Substitutions in a nanobody modeled against the protease Prp

A cysteine at the start of a helix was the most distinctive residue of the site on Prp, a ribosomal-processing cysteine protease from Lapidilactobacillus. Each binding outcome below is a prediction drawn from a modeled interface, and the structures, too, were computed rather than measured.

Target sequence: MIQVVLHHEGDLTTPIDGYRIYGHANYAEKGQDIVCAAVSVLSVTITDELEAPIIESHSDNTLGVTQFKDCPENRVLINALEHGLRSIQRDYGGFIAVNDATGGW

Starting nanobody, numbered sequentially: QVQLQESGGGLVQAGGSLRLSCAASGSTIENYLLGWYRQAPGKQRELVAVIFGSATDYADSVKGRFTISRDNAKNTVYLQMDSLRPEDTAVYYCNALDLFGGRGEYWGQGTQVTVSS

The predicted pose of the binder on its target:
């Protein structure tokens, strides 16, 4: 199951200032290849367009991204990432979970 | 099914520069976590730099001197190494890891970098 944490700099109404994606796809289950492909393409494409992002953490099946510039262009990209990930969760809720965090990770 | 080929290694004097290239074939590596690792004789292989999209991170020992970059059109990842030191002497390996899929992890054969004092 893929886990996503969208981190907000203040409360849940403030901009997302970081995200973590972790977990492993189970290729034995029907539909997981689609979820892995969607998450992979969406996350790398958005991350590629962000201005000055930092890999906050990484390991097998784990990626954290933070410290991207707070500007209107990045806010649009992050909104698209959020909407895309929540759309995948709506259709494939057994294979991905999207959660919000405030304060400490 | 992904094959990685490093190039650009060689012998250089301290303070010099080298640019390593890692060309991928068989499949595109755009969606992978891409990285450079190095292994000095008698030491464990260590992370040098990683890139995912435009997001980067570096080992503390190379920050400010090394720059990882990629060119998706050429299916290639680069390591620009400036202000080289003798302790940078190692075999440098290219790595591609499919973080969220089961396509696995791929390594290049390595390229030797030797920095003379």
């Amino acid at each position: 199951m893929i886990q996503v944490v969208l981190h907000h700099e203040g409360d849940l109404t403030t901009p997302i200032d970081g995200y973590r994606i972790y977990g492993h796809a189970n290729y034995a289950e029907k539909g997981q290849d689609i979820v892995c492909a969607a998450v992979s393409v969406l996350s790398v494409t958005i991350t590629d367009e962000l201005e000055a992002p930092i890999i906050e953490s990484h390991s097998d099946n784990t990626l954290g991204v933070t410290q991207f510039k707070d500007c209107p262009e990045n806010r649009v990209l992050i909104n698209a990432l959020e909407h895309g990930l929540r759309s995948i969760q709506r259709d494939y809720g057994g294979f991905i979970a999207v959660n919000d965090a405030t304060g400490g990770w | 099914q992904v094959q990685l080929q490093e190039s650009g290694g060689g012998l250089v004097q301290a303070g010099g520069s080298l640019r390593l290239s890692c060309a991928a074939s068989g499949s595109t590596i755009e969606n992978y976590l891409l990285g450079w690792y190095r292994q000095a004789p008698g030491k464990q292989r260590e992370l040098v730099a990683v890139i995912f999209g435009s997001a980067t991170d570096y080992a503390d020992s190379v920050k400010g001197r090394f720059t990882i970059s990629r060119d998706n059109a050429k299916n290639t990842v680069y390591l620009q190494m400036d202000s080289l030191r003798p302790e940078d002497t190692a075999v440098y390996y290219c790595n591609a890891l499919d973080l969220f899929g089961g396509r696995g992890e791929y390594w290049g054969q390595g390229t030797q970098v030797t920095v003379s004092s």

The starting binder laid CDR2 against the target's Ser43–Asp48 helical stretch and Ile55 strand, while Phe100 of CDR3 rested on target Ile21, Ser40 and Leu63. Throughout, substituted residues belong to the binder and their contact partners to the target.

The first design was F52Y/D98E/R103E. Phe52 had packed against Ser43, Val44, Thr47 and Leu63, Asp98 had grazed Ser40, and Arg103 had no steady partner. The substitutions were predicted to make the binder more potent than the start, and this became the current lead. Tyr52 kept the packing and added hydrogen bonds to Ser43 and the Val44 backbone, while Glu98 formed a salt bridge with Lys30. Either polar gain could have contributed.

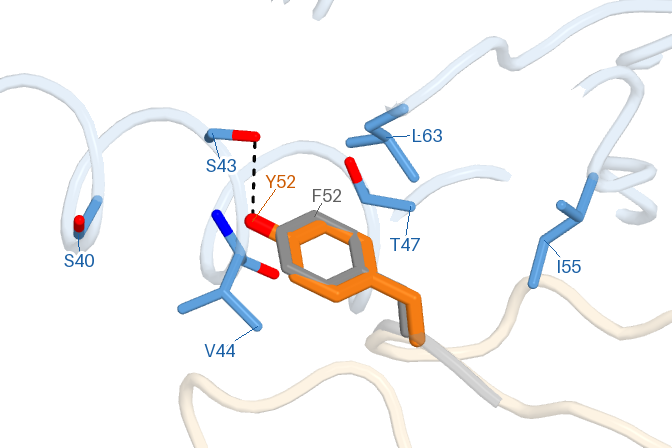
F52Y beside target Ser43, Val44, Thr47 and Leu63, with the old side chain gray, the new one orange and target residues blue. In every panel, a dashed line is a polar contact in that particular model; a bond that most other predictions lack is treated as absent in the text.

A55G/L97M altered Ala55, which lay against Pro53 and Ile55, and Leu97, which brushed Asn61. The modeling pointed to a large loss in affinity. No reliable pose emerged, leaving the cause unclear.

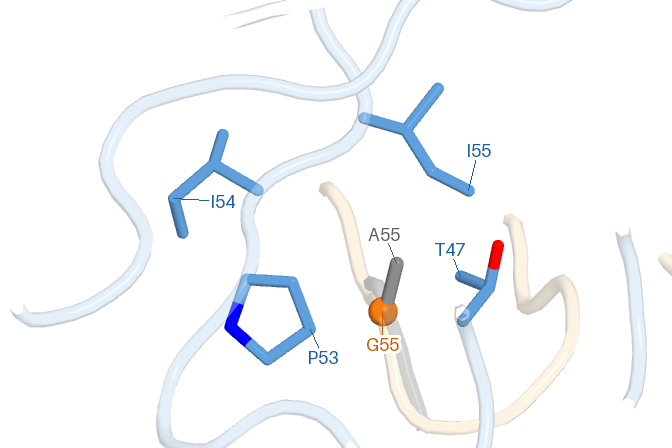
A55G, overlaid on the earlier pose, near target Pro53 and Ile55.

Y52F/S54Q/D57I removed the Tyr52 hydroxyl, replaced Ser54, which hydrogen-bonded to the backbone of Thr47, Asp48 and Leu50, and changed Asp57, which touched Ile55. Predicted affinity fell sharply relative to the current lead. The binder could not be placed with confidence, perhaps because two hydrogen-bonding positions were disturbed together.

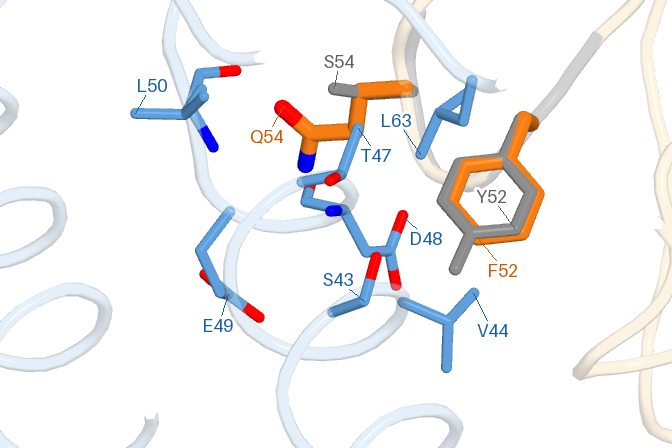
Y52F and S54Q, overlaid on the earlier pose, near target Ser43, Thr47, Asp48 and Leu50.

V50I/G53Y/L99Y enlarged Val50, which contacted Ile55 and His58, Gly53, which skimmed Val44, Thr47 and Asp48, and Leu99, which met Asn61. The binder was expected to be far less potent. Its placement was uncertain, and the added bulk may have crowded the interface.

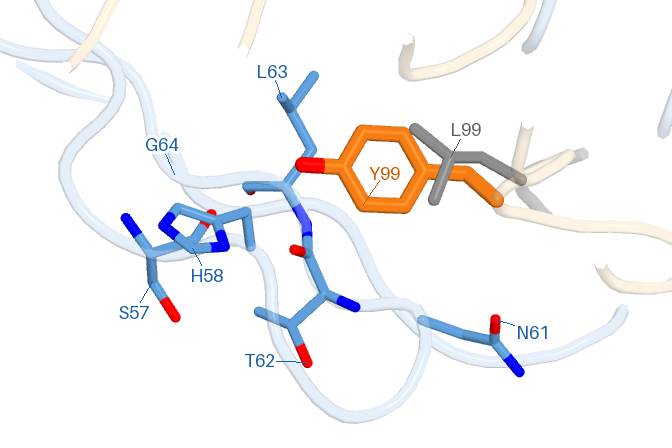
L99Y, overlaid on the earlier pose, near target Asn61 and Leu63.

Y32I/Y52F/D57V/G102E changed Tyr32, which had no stable contact, Tyr52 on the helix, Asp57 beside Ile55, and Gly102, whose backbone bonded to His24. The likely result was a steep drop in predicted affinity. No dependable complex was obtained, and the loss of the tyrosine hydroxyl was one of several possible causes.

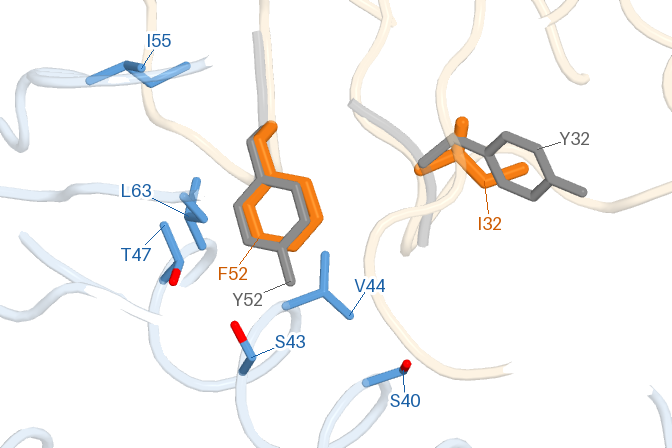
Y52F and Y32I, overlaid on the earlier pose, with target Ser40, Ser43 and Val44.

G53R/S54Q placed long side chains where Gly53 skimmed the helix and Ser54 bonded to the backbone at its end. Computed affinity decreased greatly. The model settled on no pose, suggesting that this turn had little spare room.

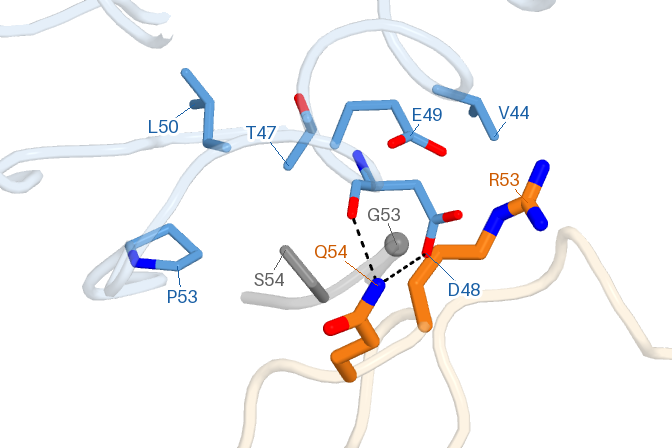
S54Q and G53R near target Thr47, Asp48 and Leu50.

E30L/V50R/G102L replaced Glu30, in faint contact with Val44, Val50, against Ile55 and His58, and Gly102, beside His24. These substitutions were predicted to leave the binder much less potent. No convincing arrangement was found, and a charge against the nonpolar Ile55 may have been costly.

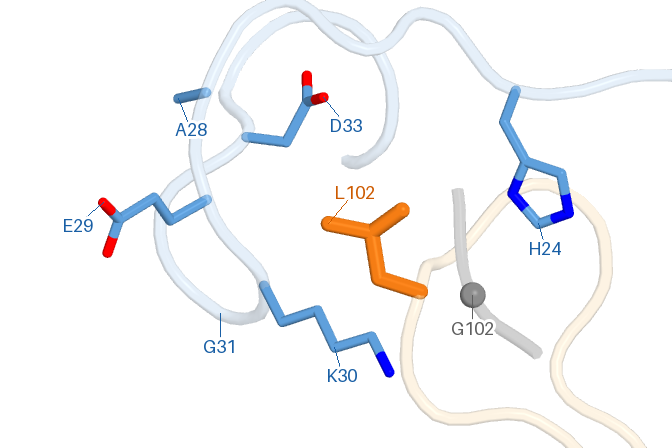
G102L near target His24 and Lys30.

Y52R/E98N/G104D altered Tyr52 on the helix, Glu98 in its salt bridge with Lys30, and Gly104, which grazed that lysine. The models indicated a loss in affinity against the current lead. The binder adopted a different pose, with Arg52 against His8 and Leu12, paired with Glu82 but close to the like-charged Arg86. Asn98 and Asp104 found no steady partners. Losing both the ring and the salt bridge plausibly destabilized the original arrangement.

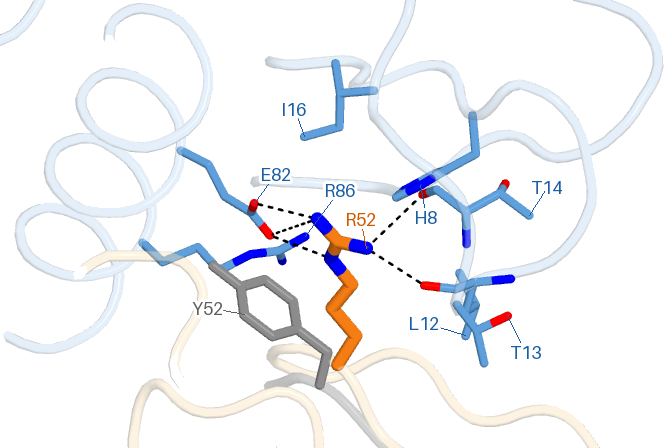
Y52R near target His8, Leu12, Glu82 and Arg86, with the old binder overlaid on the new pose.

F100L/G102T/G104A changed Phe100, which packed against Ile21, Tyr22, Val39, Ser40 and Leu63, along with the glycines beside His24 and Lys30. Modeled affinity declined markedly. The pose was unresolved. Leucine may have underfilled the ring's pocket, or the loop may have needed its glycines.

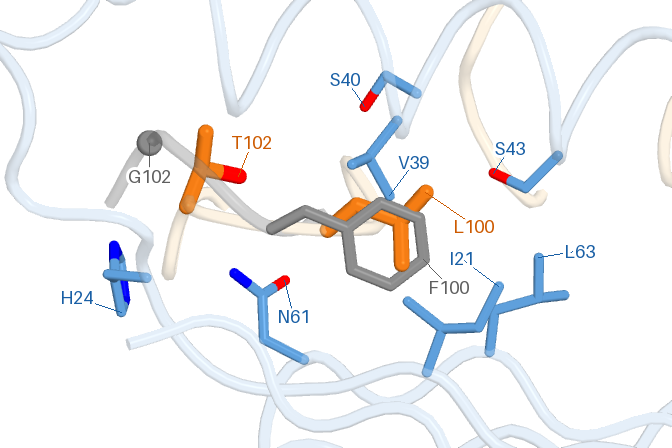
F100L and G102T near target Ile21, His24, Val39 and Leu63.

L97M/G101E replaced Leu97, which brushed Asn61, and Gly101, which barely reached His24 and Cys36. The pair was predicted to make the binder more potent and was carried forward as the current lead. Met97 packed against Asn61, and Glu101 lay against Cys36, Ala37 and Ser40, hydrogen-bonding to the serine. Binder Asn31 also bonded to Ser40, although Gly102 lost its bond to His24. The longer side chains probably filled unused space.

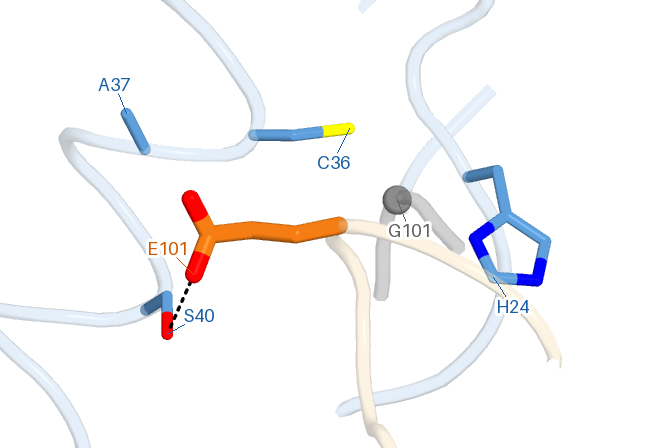
G101E near target His24, Cys36, Ala37 and Ser40.

E30R/A55G/D57N/E103D altered Glu30, which grazed Val44, Ala55, which packed on Pro53, Ile55 and Val65, Asp57, loosely beside Ile55 and His58, and Glu103, against His24. The prediction was a gain in affinity, and this design became the current lead. Asn57 packed on Ile54 and bonded to the Ile55 backbone, as suits an amide beside a strand, while the other three made only light contacts. No single substitution could be credited. A55G and L97M, unfavorable together earlier, now coexisted, so their effect apparently depended on context.

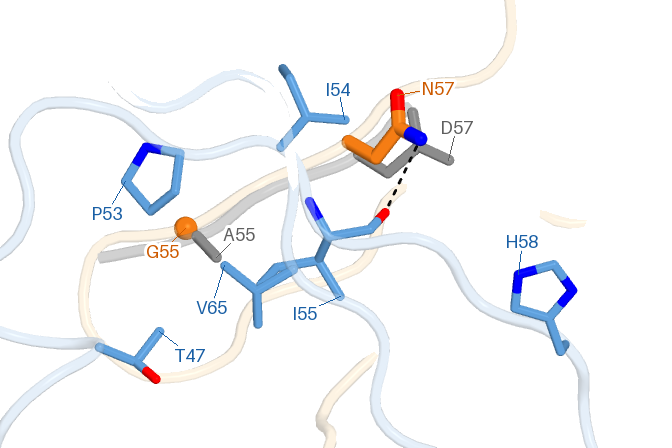
A55G and D57N near target Pro53, Ile54 and Ile55.

Y52F/N57I/E101G removed the groups through which Tyr52 bonded to the helix, Asn57 bonded to the strand and Glu101 touched Cys36. Predicted affinity fell far below that of the current lead. No trustworthy pose remained, consistent with the loss of polar anchors across the site.

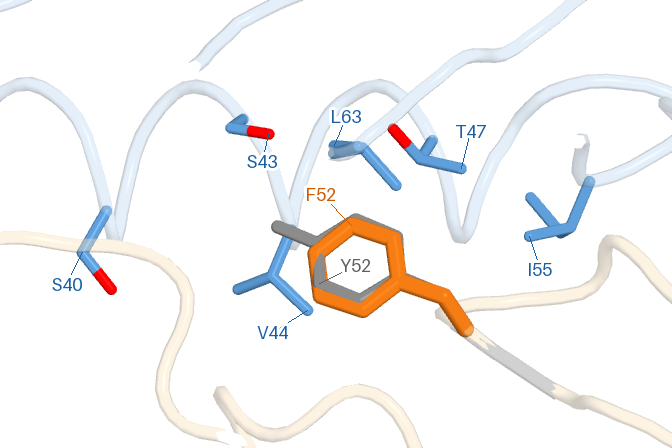
Y52F, overlaid on the earlier pose, near target Ser43, Val44 and Thr47.

G55D/D103Q replaced Gly55, lightly touching Pro53 and Ile55, and Asp103, lightly touching His24 and Asn61. The binder was expected to be less potent. Gln103 gained contacts with both its neighbors, and Asp55 packed on Thr47, Pro53 and Ile55 but sat near Asp48. Repulsion between these aspartates may explain why binder Tyr52 lost some packing and Ser54 lost its bond to Thr47.

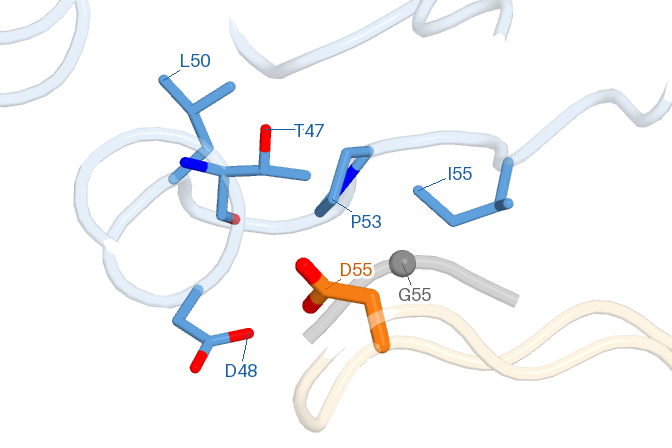
G55D near target Thr47, Asp48, Pro53 and Ile55.

L33R/E101A changed Leu33, which skimmed Ile55, Ser57 and Thr62, and Glu101, against Cys36. The modeling suggested a large loss in affinity. Arg33 bonded to the backbone of His58, Ser59, Asp60 and Thr62, but Ala101 no longer reached Cys36, and binder Asn57, Met97 and Glu98 each lost a contact. The new bonds apparently did not compensate.

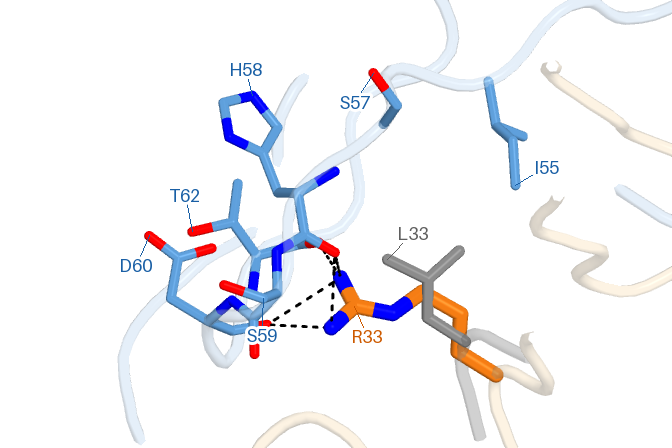
L33R near target His58, Ser59, Asp60 and Thr62.

L33F/Y52F/G55T/T56F altered Leu33 and Gly55, both lightly engaged, Tyr52 on the helix, and Thr56, whose backbone paired with Pro53 and Ile55. Computed affinity dropped steeply. The models gave no firm placement, and extra bulk along the strand or the missing hydroxyl could have been responsible.

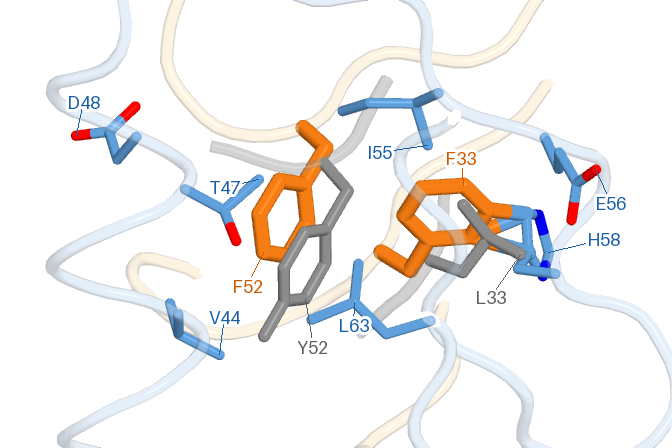
Y52F and L33F with target Val44, Thr47, Ile55 and His58.

Y52Q/G53S/D103W/Y106N replaced Tyr52, with its packing and hydrogen bonds, and three residues in marginal contact: Gly53 with Val44 and Asp48, Asp103 with His24 and Asn61, and Tyr106 with Lys30. The binder was predicted to be far less potent. No credible pose was found. Glutamine can form hydrogen bonds but probably could not reproduce the ring's packing.

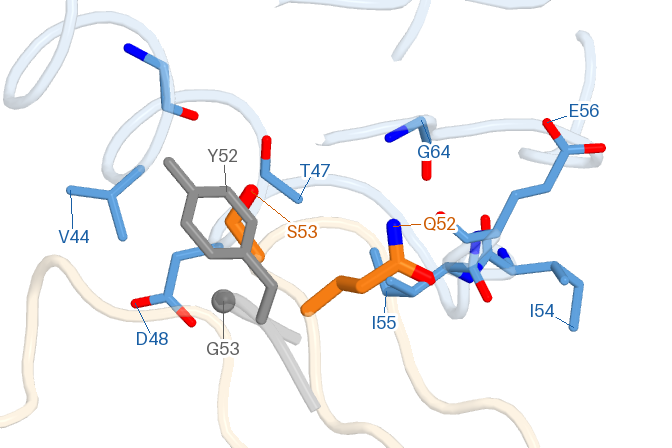
Y52Q and G53S, overlaid on the earlier pose, near target Ser43, Val44 and Asp48.

R30K/E101I changed Arg30, which grazed Val44 and Thr45, and Glu101, against Cys36. The models indicated a loss in affinity. Lys30 of the binder still grazed Val44, and Ile101 packed on Cys36, Ala37 and Ser40, but Glu98 lost its bond to Asn61 and Phe100 its contact with Ser43. The branched side chain may have shifted CDR3.

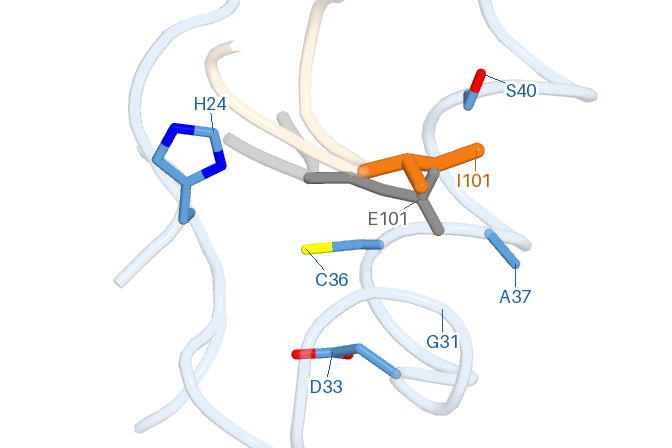
E101I near target Cys36, Ala37 and Ser40.

The best design overall carried E30R/F52Y/A55G/D57N/L97M/D98E/G101E/R103D relative to the start. It had a confidently modeled interface and was predicted to bind far better than the starting nanobody.

Final sequence: QVQLQESGGGLVQAGGSLRLSCAASGSTIRNYLLGWYRQAPGKQRELVAVIYGSGTNYADSVKGRFTISRDNAKNTVYLQMDSLRPEDTAVYYCNAMELFEGDGEYWGQGTQVTVSS

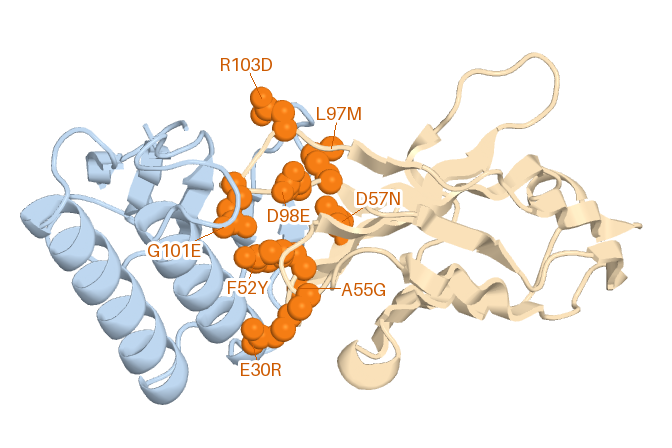
The final complex, with the target pale blue, the binder pale orange and side chains differing from the start as orange spheres.

The predictions favored a binder anchored by two aromatic residues: Tyr52, packing and hydrogen-bonding at target Ser43 and Val44, and Phe100, against target Ile21 and Val39. In CDR2 they favored small residues at positions 53 to 55, with Ser54 bonding to the end of the helix, followed by the Thr56 backbone and the Asn57 amide along the target's Ile55 strand. In CDR3 they favored Met97 and Leu99 against target Asn61, with glutamates at 98 and 101 reaching target Lys30 and Cys36. They disfavored designs that replaced Tyr52, enlarged Gly53 or Ser54, put an acid near target Asp48, introduced arginine at 33 or 50, or replaced the CDR3 glycines at 102 and 104. Because every substitution came with others, these preferences remain inferences from combinations.